Interviewer: The target is a bacterial Sel1 repeat family protein: MKLQEFKKLLSASQPPQDFPLPLQALWYEAKGDWHHAHHLAQSAGDKAGAWVHAYLHRKEGDLSNAAYWYSRAGQTPPQSPLATEWEDITQALLQQHT

The starting antibody Fv is: VH: EVQLVQSGAEVKKPGSSVKVSCKASGGTFRDYAFSWVRQAPGQGLEWMGGINLYAELTNYAQKFQGRVTITADESTSTAYMELSSLRSEDTAVYYCAREGYSSGGGGGAFFSWGQGTLVTVSS VL: NFMLTQPHSVSESPGKTVTISCTRSSGNIERNFVYWYQQRPGSAPTTVIYRNDKRPSGVPDRFSGSIDSSSNSASLTISGLKTEDEADYYCQSSDNGSLYLVFGGGTKLTVL

Here is the predicted structure of the unmutated complex.
């Protein structure tokens, strides 16, 4: 699935339930549900979840907590805009899902 | 610091349309969602809809579905709300608001508000 | 779809404490964050509480927010009331799994 196809899924009332929790978290964050996105990312327990978790903390301005989760994810904290990071994480996780 | 500057007051006839602009400065325009909220004279705040540019998502309150169009122009950092088929009960102050996060860190989202745009619908 | 219900008006004397309630009609109040806005006549709203109980920089610590899960409600508490606190106050939350924002009907605070 490509990024643009994932964005079309945002019109639904819920994410695909067979998606990994980190992808579901990105779906909820794009819908404005930061709290549910945070819960799902935290619950994932893997590097993909840690990456989404870091993004969520960067978006809320908790940069020290974001740095912790980037390290757990094996990712360098990005210099790019938040919107670009959302797209980059989503593309990367969609490639891993297929 | 985010600043939202809206277009000036408008007087419209019933059946016409109005398009209100909201120019954002400070911060990255594409990173945050914008909402439109109206307030009729002596009444409360009423959410009309919002837009998330990076998600390519626009949502509308059911009451306004079919009459409201929310758009944005990233090149000018400007959000727009257009309301069609205007009636006298659409007379209100129209606010744009942007989701943002506390500058102190560890906070969470709170809204920055434009100054409001009075739209008067009269025959 | 849900509603947020606030008392229409409250009044109290300077130096006293007032609490403004915000009751959610359906779904769990804890599921989504509650925000509180102050609006003075002729002005745009300003945020006084975000994420249930947080204060933006510059908001006095006499403003506090809380959640009561048993009554499915949120509260704004203003202690040490001052005449400049006289304003309209709105709560706001969202629906689960959607981008819909819902405002409470608003509460006019009079400081007598």
């Amino acid at each position: 699935m490509k990024l643009q196809e994932f964005k079309k899924l945002l019109s639904a009332s819920q994410p695909p339930q067979d998606f990994p929790l980190p992808l579901q978290a990105l779906w909820y964050e794009a819908k404005g549900d930061w709290h549910h996105a945070h819960h799902l990312a935290q619950s994932a327990g893997d590097k993909a979840g840690a990456w989404v978790h870091a993004y969520l903390h960067r978006k809320e301005g908790d940069l020290s907590n974001a740095a912790y989760w980037y390290s757990r994810a094996g990712q360098t904290p990005p210099q790019s805009p938040l919107a670009t990071e959302w797209e980059d994480i989503t593309q990367a996780l969609l490639q891993q899902h297929t | 610091e985010v600043q939202l500057v809206q277009s000036g007051a408008e007087v419209k006839k019933p059946g016409s349309s109005v398009k209100v602009s909201c120019k954002a400065s400070g911060g990255t325009f594409r990173d945050y969602a914008f909402s439109w909220v109206r307030q009729a004279p002596g009444q409360g705040l009423e959410w009309m809809g919002g837009i998330n540019l990076y998600a390519e998502l626009t949502n509308y309150a059911q009451k306004f579905q079919g009459r409201v169009t929310i758009t944005a122009d990233e090149s000018t950092s400007t959000a727009y709300m257009e309301l069609s088929s205007l009636r006298s009960e659409d007379t209100a102050v129209y606010y744009c608001a942007r989701e943002g996060y506390s500058s102190g860190g560890g906070g969470g989202a709170f809204f920055s508000w434009g100054q409001g745009t009075l739209v008067t619908v009269s025959s | 779809n849900f509603m947020l219900t606030q008392p229409h008006s409250v009044s109290e004397s300077p130096g006293k404490t007032v609490t403004i309630s915000c009751t959610r009609s359906s779904g769990n109040i804890e599921r989504n964050f509650v925000y509180w806005y102050q609006q003075r006549p002729g002005s745009a709203p300003t945020t006084v509480i975000y994420r249930n109980d947080k204060r933006p920089s510059g908001v006095p610590d006499r403003f506090s927010g809380s959640i009561d899960s048993s009554s499915n409600s949120a509260s704004l508490t203003i202690s040490g009331l001052k005449t400049e606190d006289e304003a309209d106050y709105y709560c706001q939350s969202s629906d689960n799994g959607s981008l819909y924002l819902v405002f409470g009907g608003g509460t006019k605070l009079t400081v007598l």

Designer: Every structure and every change in binding here is a computed prediction rather than a measurement.

Interviewer: The first candidate is L:L99F, with H: and L: marking the antibody's sequentially numbered heavy and light chains, and target residues left unprefixed. L:Leu99, in CDR-L3, rests against Lys31. Is the variant a tighter or a looser binder?

Designer: Much looser, by prediction, so the starting design remains our baseline. The phenylalanine only grazes Lys31. Its rigid ring may fit this setting less well than leucine does.

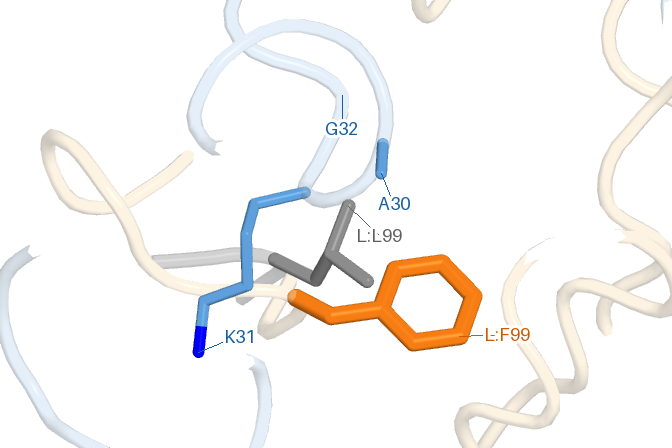
L:L99F is shown near Ala30, Lys31 and Gly32, with the old side chain gray, the new one orange and target residues blue. Throughout, dashed lines are the polar contacts of just the one model drawn; the text follows the consensus of the predictions, so the two can differ.

Interviewer: Take H:G106H, L:F33H and L:G97M together. H:Gly106 has no lasting contact, L:Phe33 in CDR-L1 lies against Trp34 and His35, and L:Gly97 skims Ser13, Trp27, Tyr28, Lys31 and Asp33. Is the set favourable or unfavourable for binding?

Designer: Strongly unfavourable in the model, which cannot place the antibody reliably. Histidine may weaken the aromatic packing at Trp34, or methionine may crowd the space around the former glycine, but the effects can't be separated.

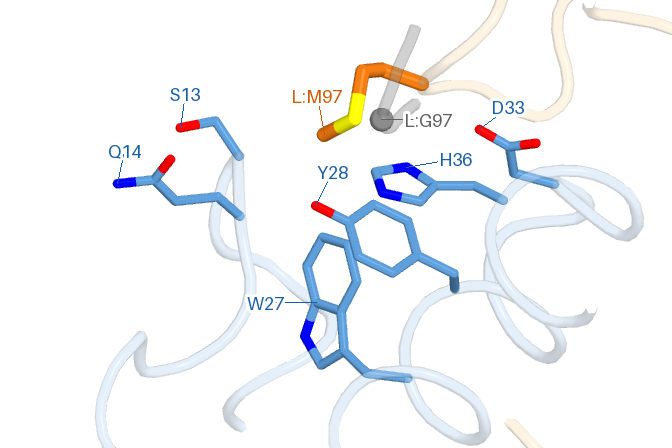
L:G97M is shown with target residues including Ser13, Trp27, Tyr28 and Asp33.

Interviewer: What do H:Y54R, H:G105S and H:G107R do to the strength of the complex? H:Tyr54, in CDR-H2, hydrogen-bonds to Glu29 and Lys59, has a backbone hydrogen bond to Lys7, and packs against Ala83 and Trp86. In CDR-H3, H:Gly105 makes no regular contact and H:Gly107 brushes Glu60.

Designer: They are predicted to weaken it greatly, and no dependable arrangement emerges. Losing a tyrosine that combines ring packing with hydrogen bonding is a plausible cause, though replacing the flexible glycines could also matter.

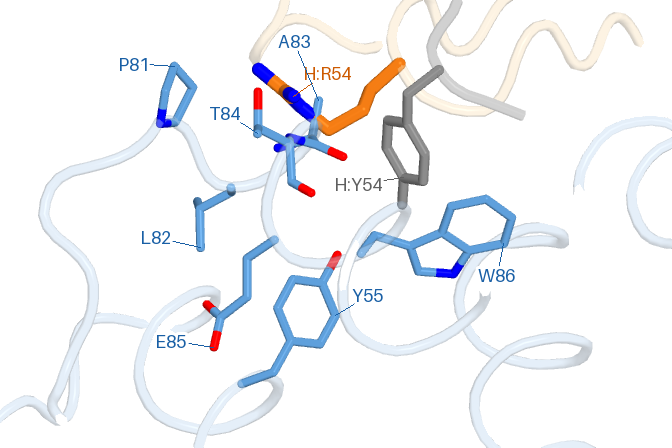
H:Y54R is laid onto the earlier design's pose, near Tyr55, Leu82, Ala83 and Trp86.

Interviewer: Consider H:R30S, H:L57K and L:G97Q. H:Arg30, in CDR-H1, forms a salt bridge with Glu87 and touches Ala83, close to the similarly charged Lys7. H:Leu57 sits against Leu10 and Lys31, and L:Gly97 skims the surface around Tyr28. Would these compromise the antibody's hold?

Designer: Yes, the modelled hold suffers badly, and the binding position becomes uncertain. Possible reasons include removing the salt bridge, putting a positive charge beside Lys31, and crowding the glycine's site.

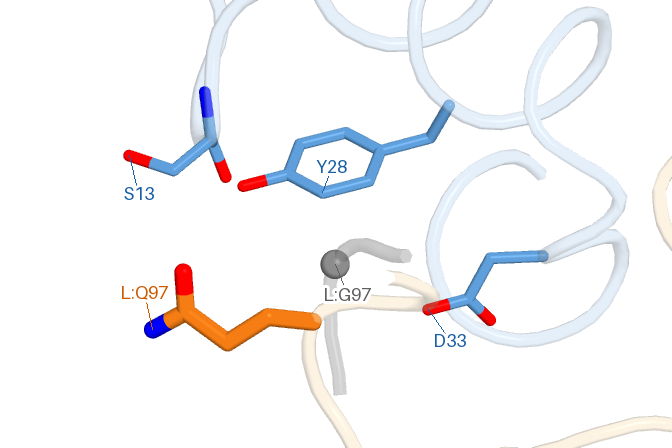
L:G97Q is shown beside Ser13, Tyr28 and Asp33.

Interviewer: And H:R30S alone, replacing that same partner of Glu87 and Ala83? Should it be avoided?

Designer: Yes, predicted binding drops sharply. Serine keeps only a faint contact with Ala83, and the salt bridge is gone. Pairing with Glu87 apparently outweighs any repulsion from Lys7. This mutation could account for the previous result, although that doesn't clear its companions.

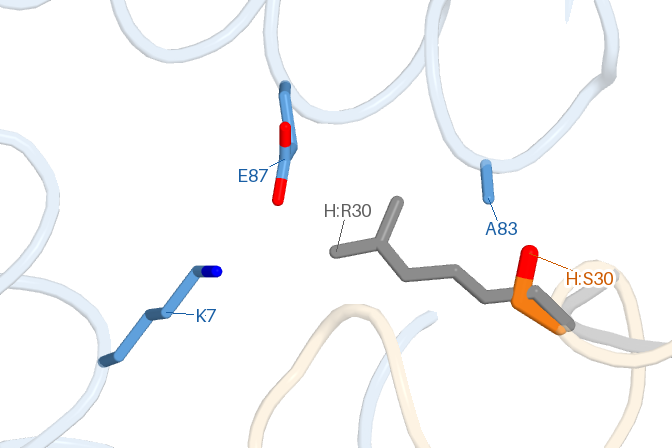
H:R30S is shown with Lys7, Ala83 and Glu87.

Interviewer: Another candidate combines H:Y32M, H:Y54W and H:Y101R. H:Tyr32 leans on Leu82, H:Tyr54 has its network around Glu29, Lys59 and Trp86, and H:Tyr101 lies along Lys59 and Glu60. Tighter or looser than the baseline?

Designer: Far looser, as computed, with no trustworthy structure to read contacts from. Tryptophan is bulkier than tyrosine and lacks its hydroxyl, while arginine might be repelled by Lys59. No single mutation can be blamed.

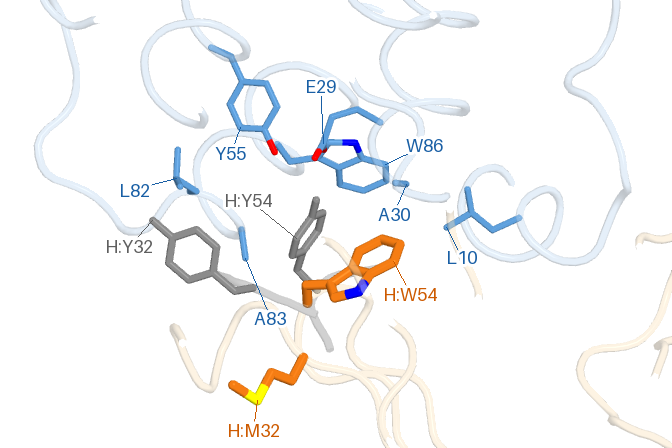
H:Y54W and H:Y32M are shown with target residues including Glu29, Leu82, Ala83 and Trp86.

Interviewer: Now H:G106K, H:F110Y and L:N96T. None of the original residues, in CDR-H3 and CDR-L3, touches the target consistently. Favourable or unfavourable?

Designer: Favourable for predicted binding, and all three mutations enter the baseline. L:Thr96 packs against Tyr28 and His36, H:Lys106 brushes Glu60 and Gly61, and H:Tyr110 has no stable contact. Elsewhere, H:Asp31 gains a backbone hydrogen bond to Lys59. Threonine's methyl group may suit those rings, and lysine may benefit from the nearby negative charge, but the credit belongs to the set.

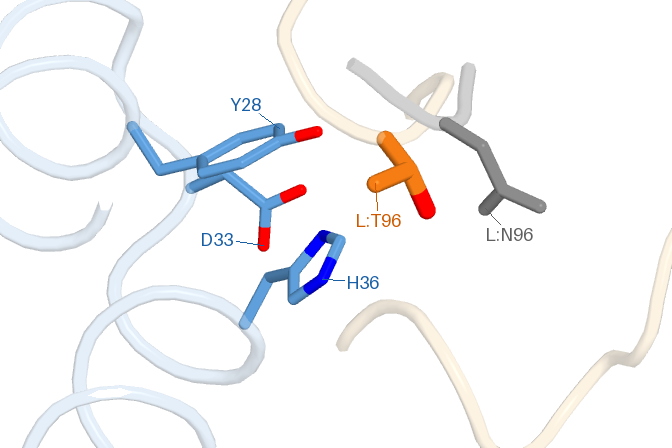
L:N96T is shown near Tyr28, Asp33 and His36.

Interviewer: What do H:R30N, H:D31I and L:S98E do to the complex? H:Arg30 pairs with Glu87. H:Asp31, besides its bond to Lys59, hydrogen-bonds to the backbone of Leu82 and Ala83 and rests on Leu82. L:Ser98 just reaches Lys31.

Designer: They weaken it severely in the prediction, leaving the antibody's placement unresolved. Asparagine cannot form the salt bridge, and isoleucine's side chain cannot accept hydrogen bonds, so CDR-H1 may lose its anchorage. The glutamate's share is unknown.

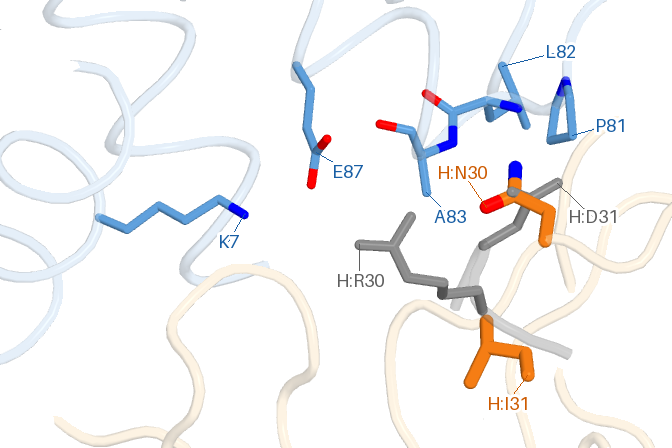
H:R30N and H:D31I are shown with Lys7, Pro81, Leu82, Ala83 and Glu87.

Interviewer: H:L57V shortens the CDR-H2 leucine that contacts Leu10 and Lys31. Would it compromise the hold?

Designer: Yes, the hold is expected to loosen. Valine still meets Leu10 but loses Lys31, and new packing between H:Ala55 and Ala30 doesn't appear to compensate. Leucine's extra length probably lets it span both Leu10 and the hydrocarbon part of Lys31.

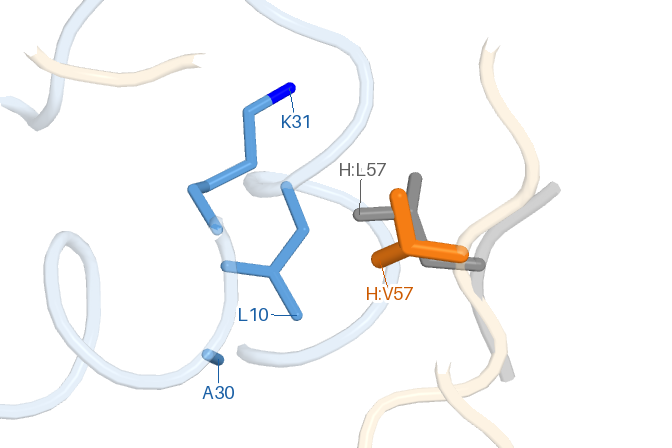
H:L57V is shown beside Leu10, Ala30 and Lys31.

Interviewer: Should the combination of H:Y54F, H:G108A and L:T96D be avoided? H:Tyr54 bonds to Lys7, Glu29 and Lys59 while nestling against Ala30, Ala83 and Trp86. H:Gly108 grazes Glu60, and L:Thr96 meets Tyr28 and His36.

Designer: Yes, computed binding falls steeply, and the model settles on no reliable complex. Phenylalanine lacks the hydroxyl for side-chain hydrogen bonds, alanine restricts the loop, and aspartate puts a charge where threonine packs. Any of these could contribute.

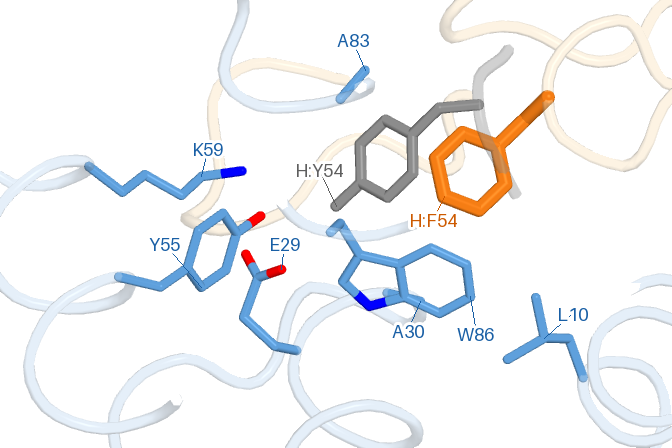
H:Y54F is shown with target residues including Glu29, Ala30, Lys59 and Trp86.

Interviewer: L:L99F comes up again, on the current baseline. Here L:Leu99 both packs against Lys31 and shares a backbone-to-backbone hydrogen bond with it. Tighter or looser?

Designer: Tighter, by prediction, so it joins the baseline. The phenylalanine again touches Lys31 only lightly, and the contacts don't explain the gain. Since the same mutation fares very poorly in the starting design, its effect seems to depend on the intervening changes, perhaps L:N96T in the same loop.

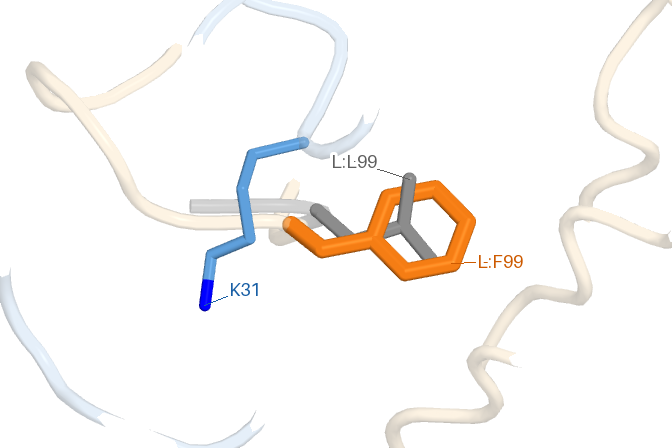
L:L99F is shown next to Lys31.

Interviewer: Take H:T28I, L:E30G and L:R31K. H:Thr28, in CDR-H1, rests on Pro81. In this baseline, L:Glu30 and L:Arg31 of CDR-L1 only brush His35. Is the set favourable or unfavourable?

Designer: Favourable in the model, and all three are carried forward. H:Ile28 keeps the Pro81 packing, L:Gly30 still brushes His35, and L:Lys31 makes a backbone hydrogen bond to His35. Isoleucine may better match proline's nonpolar ring, and glycine may help CDR-L1 settle, but none of the mutations appears alone.

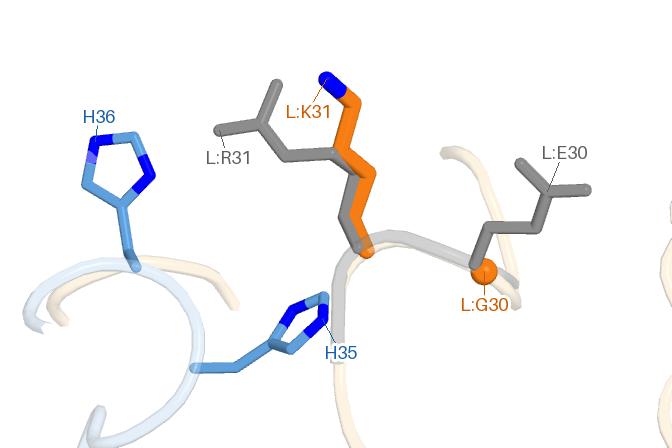
L:R31K and L:E30G are shown near His35 and His36.

Interviewer: H:G107A adds a methyl group where H:Gly107 skims Glu60, Gly61 and Asp62. What does that do to the strength of the complex?

Designer: Nothing notable is predicted, so the baseline keeps glycine. Alanine retains only a light contact with Glu60. There seems to be room for the methyl group, but little for it to grip.

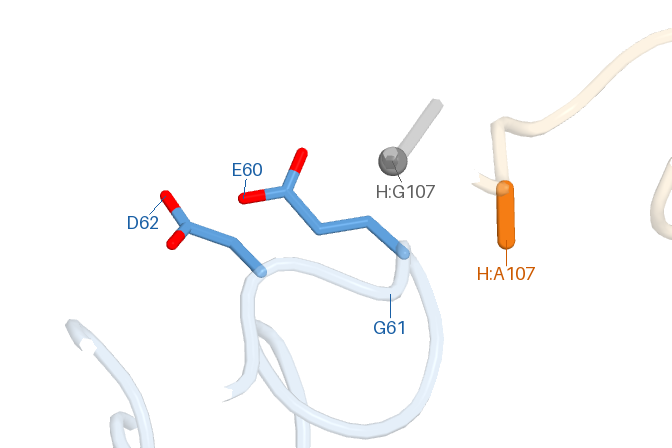
H:G107A is shown with Glu60, Gly61 and Asp62.

Interviewer: H:N52W replaces a CDR-H2 asparagine that hydrogen-bonds to the backbone of Ala30. Would that compromise the hold?

Designer: Yes, the predicted hold is far weaker, and the geometry is too uncertain to assign contacts. Tryptophan probably both forfeits the hydrogen bond and overfills a site suited to a small amide.

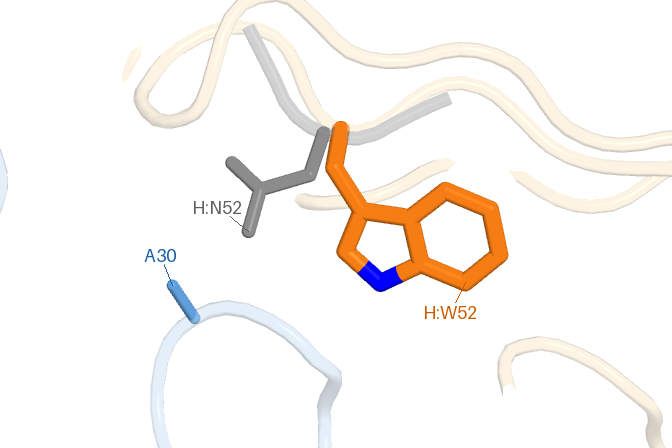
H:N52W is shown beside Ala30.

Interviewer: H:G105D puts an aspartate at H:Gly105, which now lightly touches Gly61. Should it be avoided?

Designer: Yes, modelled binding drops a long way. The antibody adopts a different pose, with the aspartate finding no steady partner. A negative charge may be unwelcome near Glu60 and Asp62, or the loop may need glycine's flexibility.

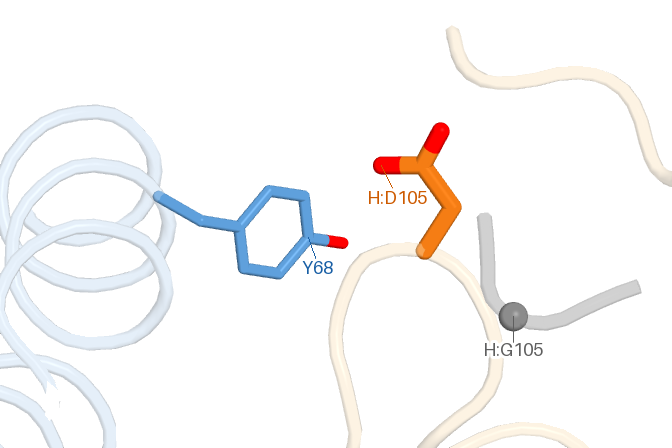
H:G105D is shown with Tyr68, with the old binder laid onto the new pose.

Interviewer: Which design comes out best overall?

Designer: The one carrying H:T28I, H:G106K, H:F110Y, L:E30G, L:R31K, L:N96T and L:L99F. It is predicted to bind far better than the start, with a confidently modelled interface.

Its sequence is: VH: EVQLVQSGAEVKKPGSSVKVSCKASGGIFRDYAFSWVRQAPGQGLEWMGGINLYAELTNYAQKFQGRVTITADESTSTAYMELSSLRSEDTAVYYCAREGYSSGGKGGAYFSWGQGTLVTVSS VL: NFMLTQPHSVSESPGKTVTISCTRSSGNIGKNFVYWYQQRPGSAPTTVIYRNDKRPSGVPDRFSGSIDSSSNSASLTISGLKTEDEADYYCQSSDTGSFYLVFGGGTKLTVL

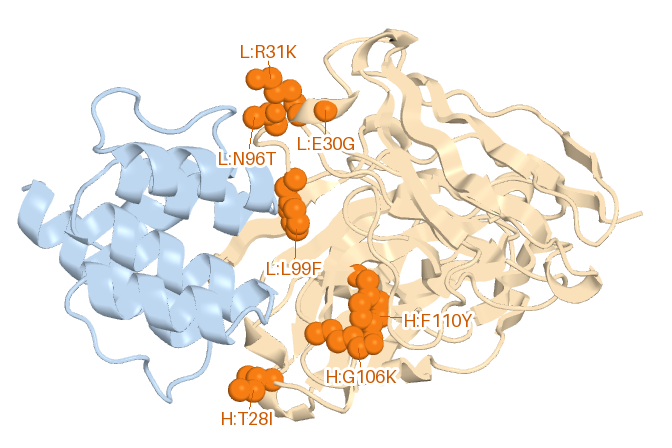
The whole final complex is shown with the target pale blue, the binder pale orange and side chains that differ from the start as orange spheres.

Interviewer: So what does this target want from a binder?

Designer: The predictions favour a heavy-chain core with well-matched polar groups: a long positive side chain at H:Arg30 for Glu87, and compact hydrogen-bonding ones at H:Asp31 and H:Asn52 for the target's backbone. H:Tyr54 supplies a ring for Trp86 and a hydroxyl for Glu29 and Lys59, while H:Leu57 offers nonpolar reach across Leu10 and Lys31. Single mutations support the roles of H:Arg30, H:Asn52 and H:Leu57; the others are inferred from contacts and combinations.

Around that core, the best model keeps the aromatic H:Tyr101 against Lys59 and Glu60, and L:Phe33 against Trp34 and His35. It also has salt bridges from H:Glu56 to Lys7 and from L:Arg51 to Glu60, which no candidate probes.

The predicted gains come at the edges, in sets that put threonine by His36, lysine near Glu60 and isoleucine on Pro81, and from L:Phe99 by Lys31, whose benefit depends on the surrounding sequence. The predictions argue against shortening H:Arg30 or H:Leu57, adding bulk at H:Asn52, or placing an acid at H:Gly105. They favour preserving the core, varying the loosely engaged positions, and reconsidering a mutation once its neighbours change.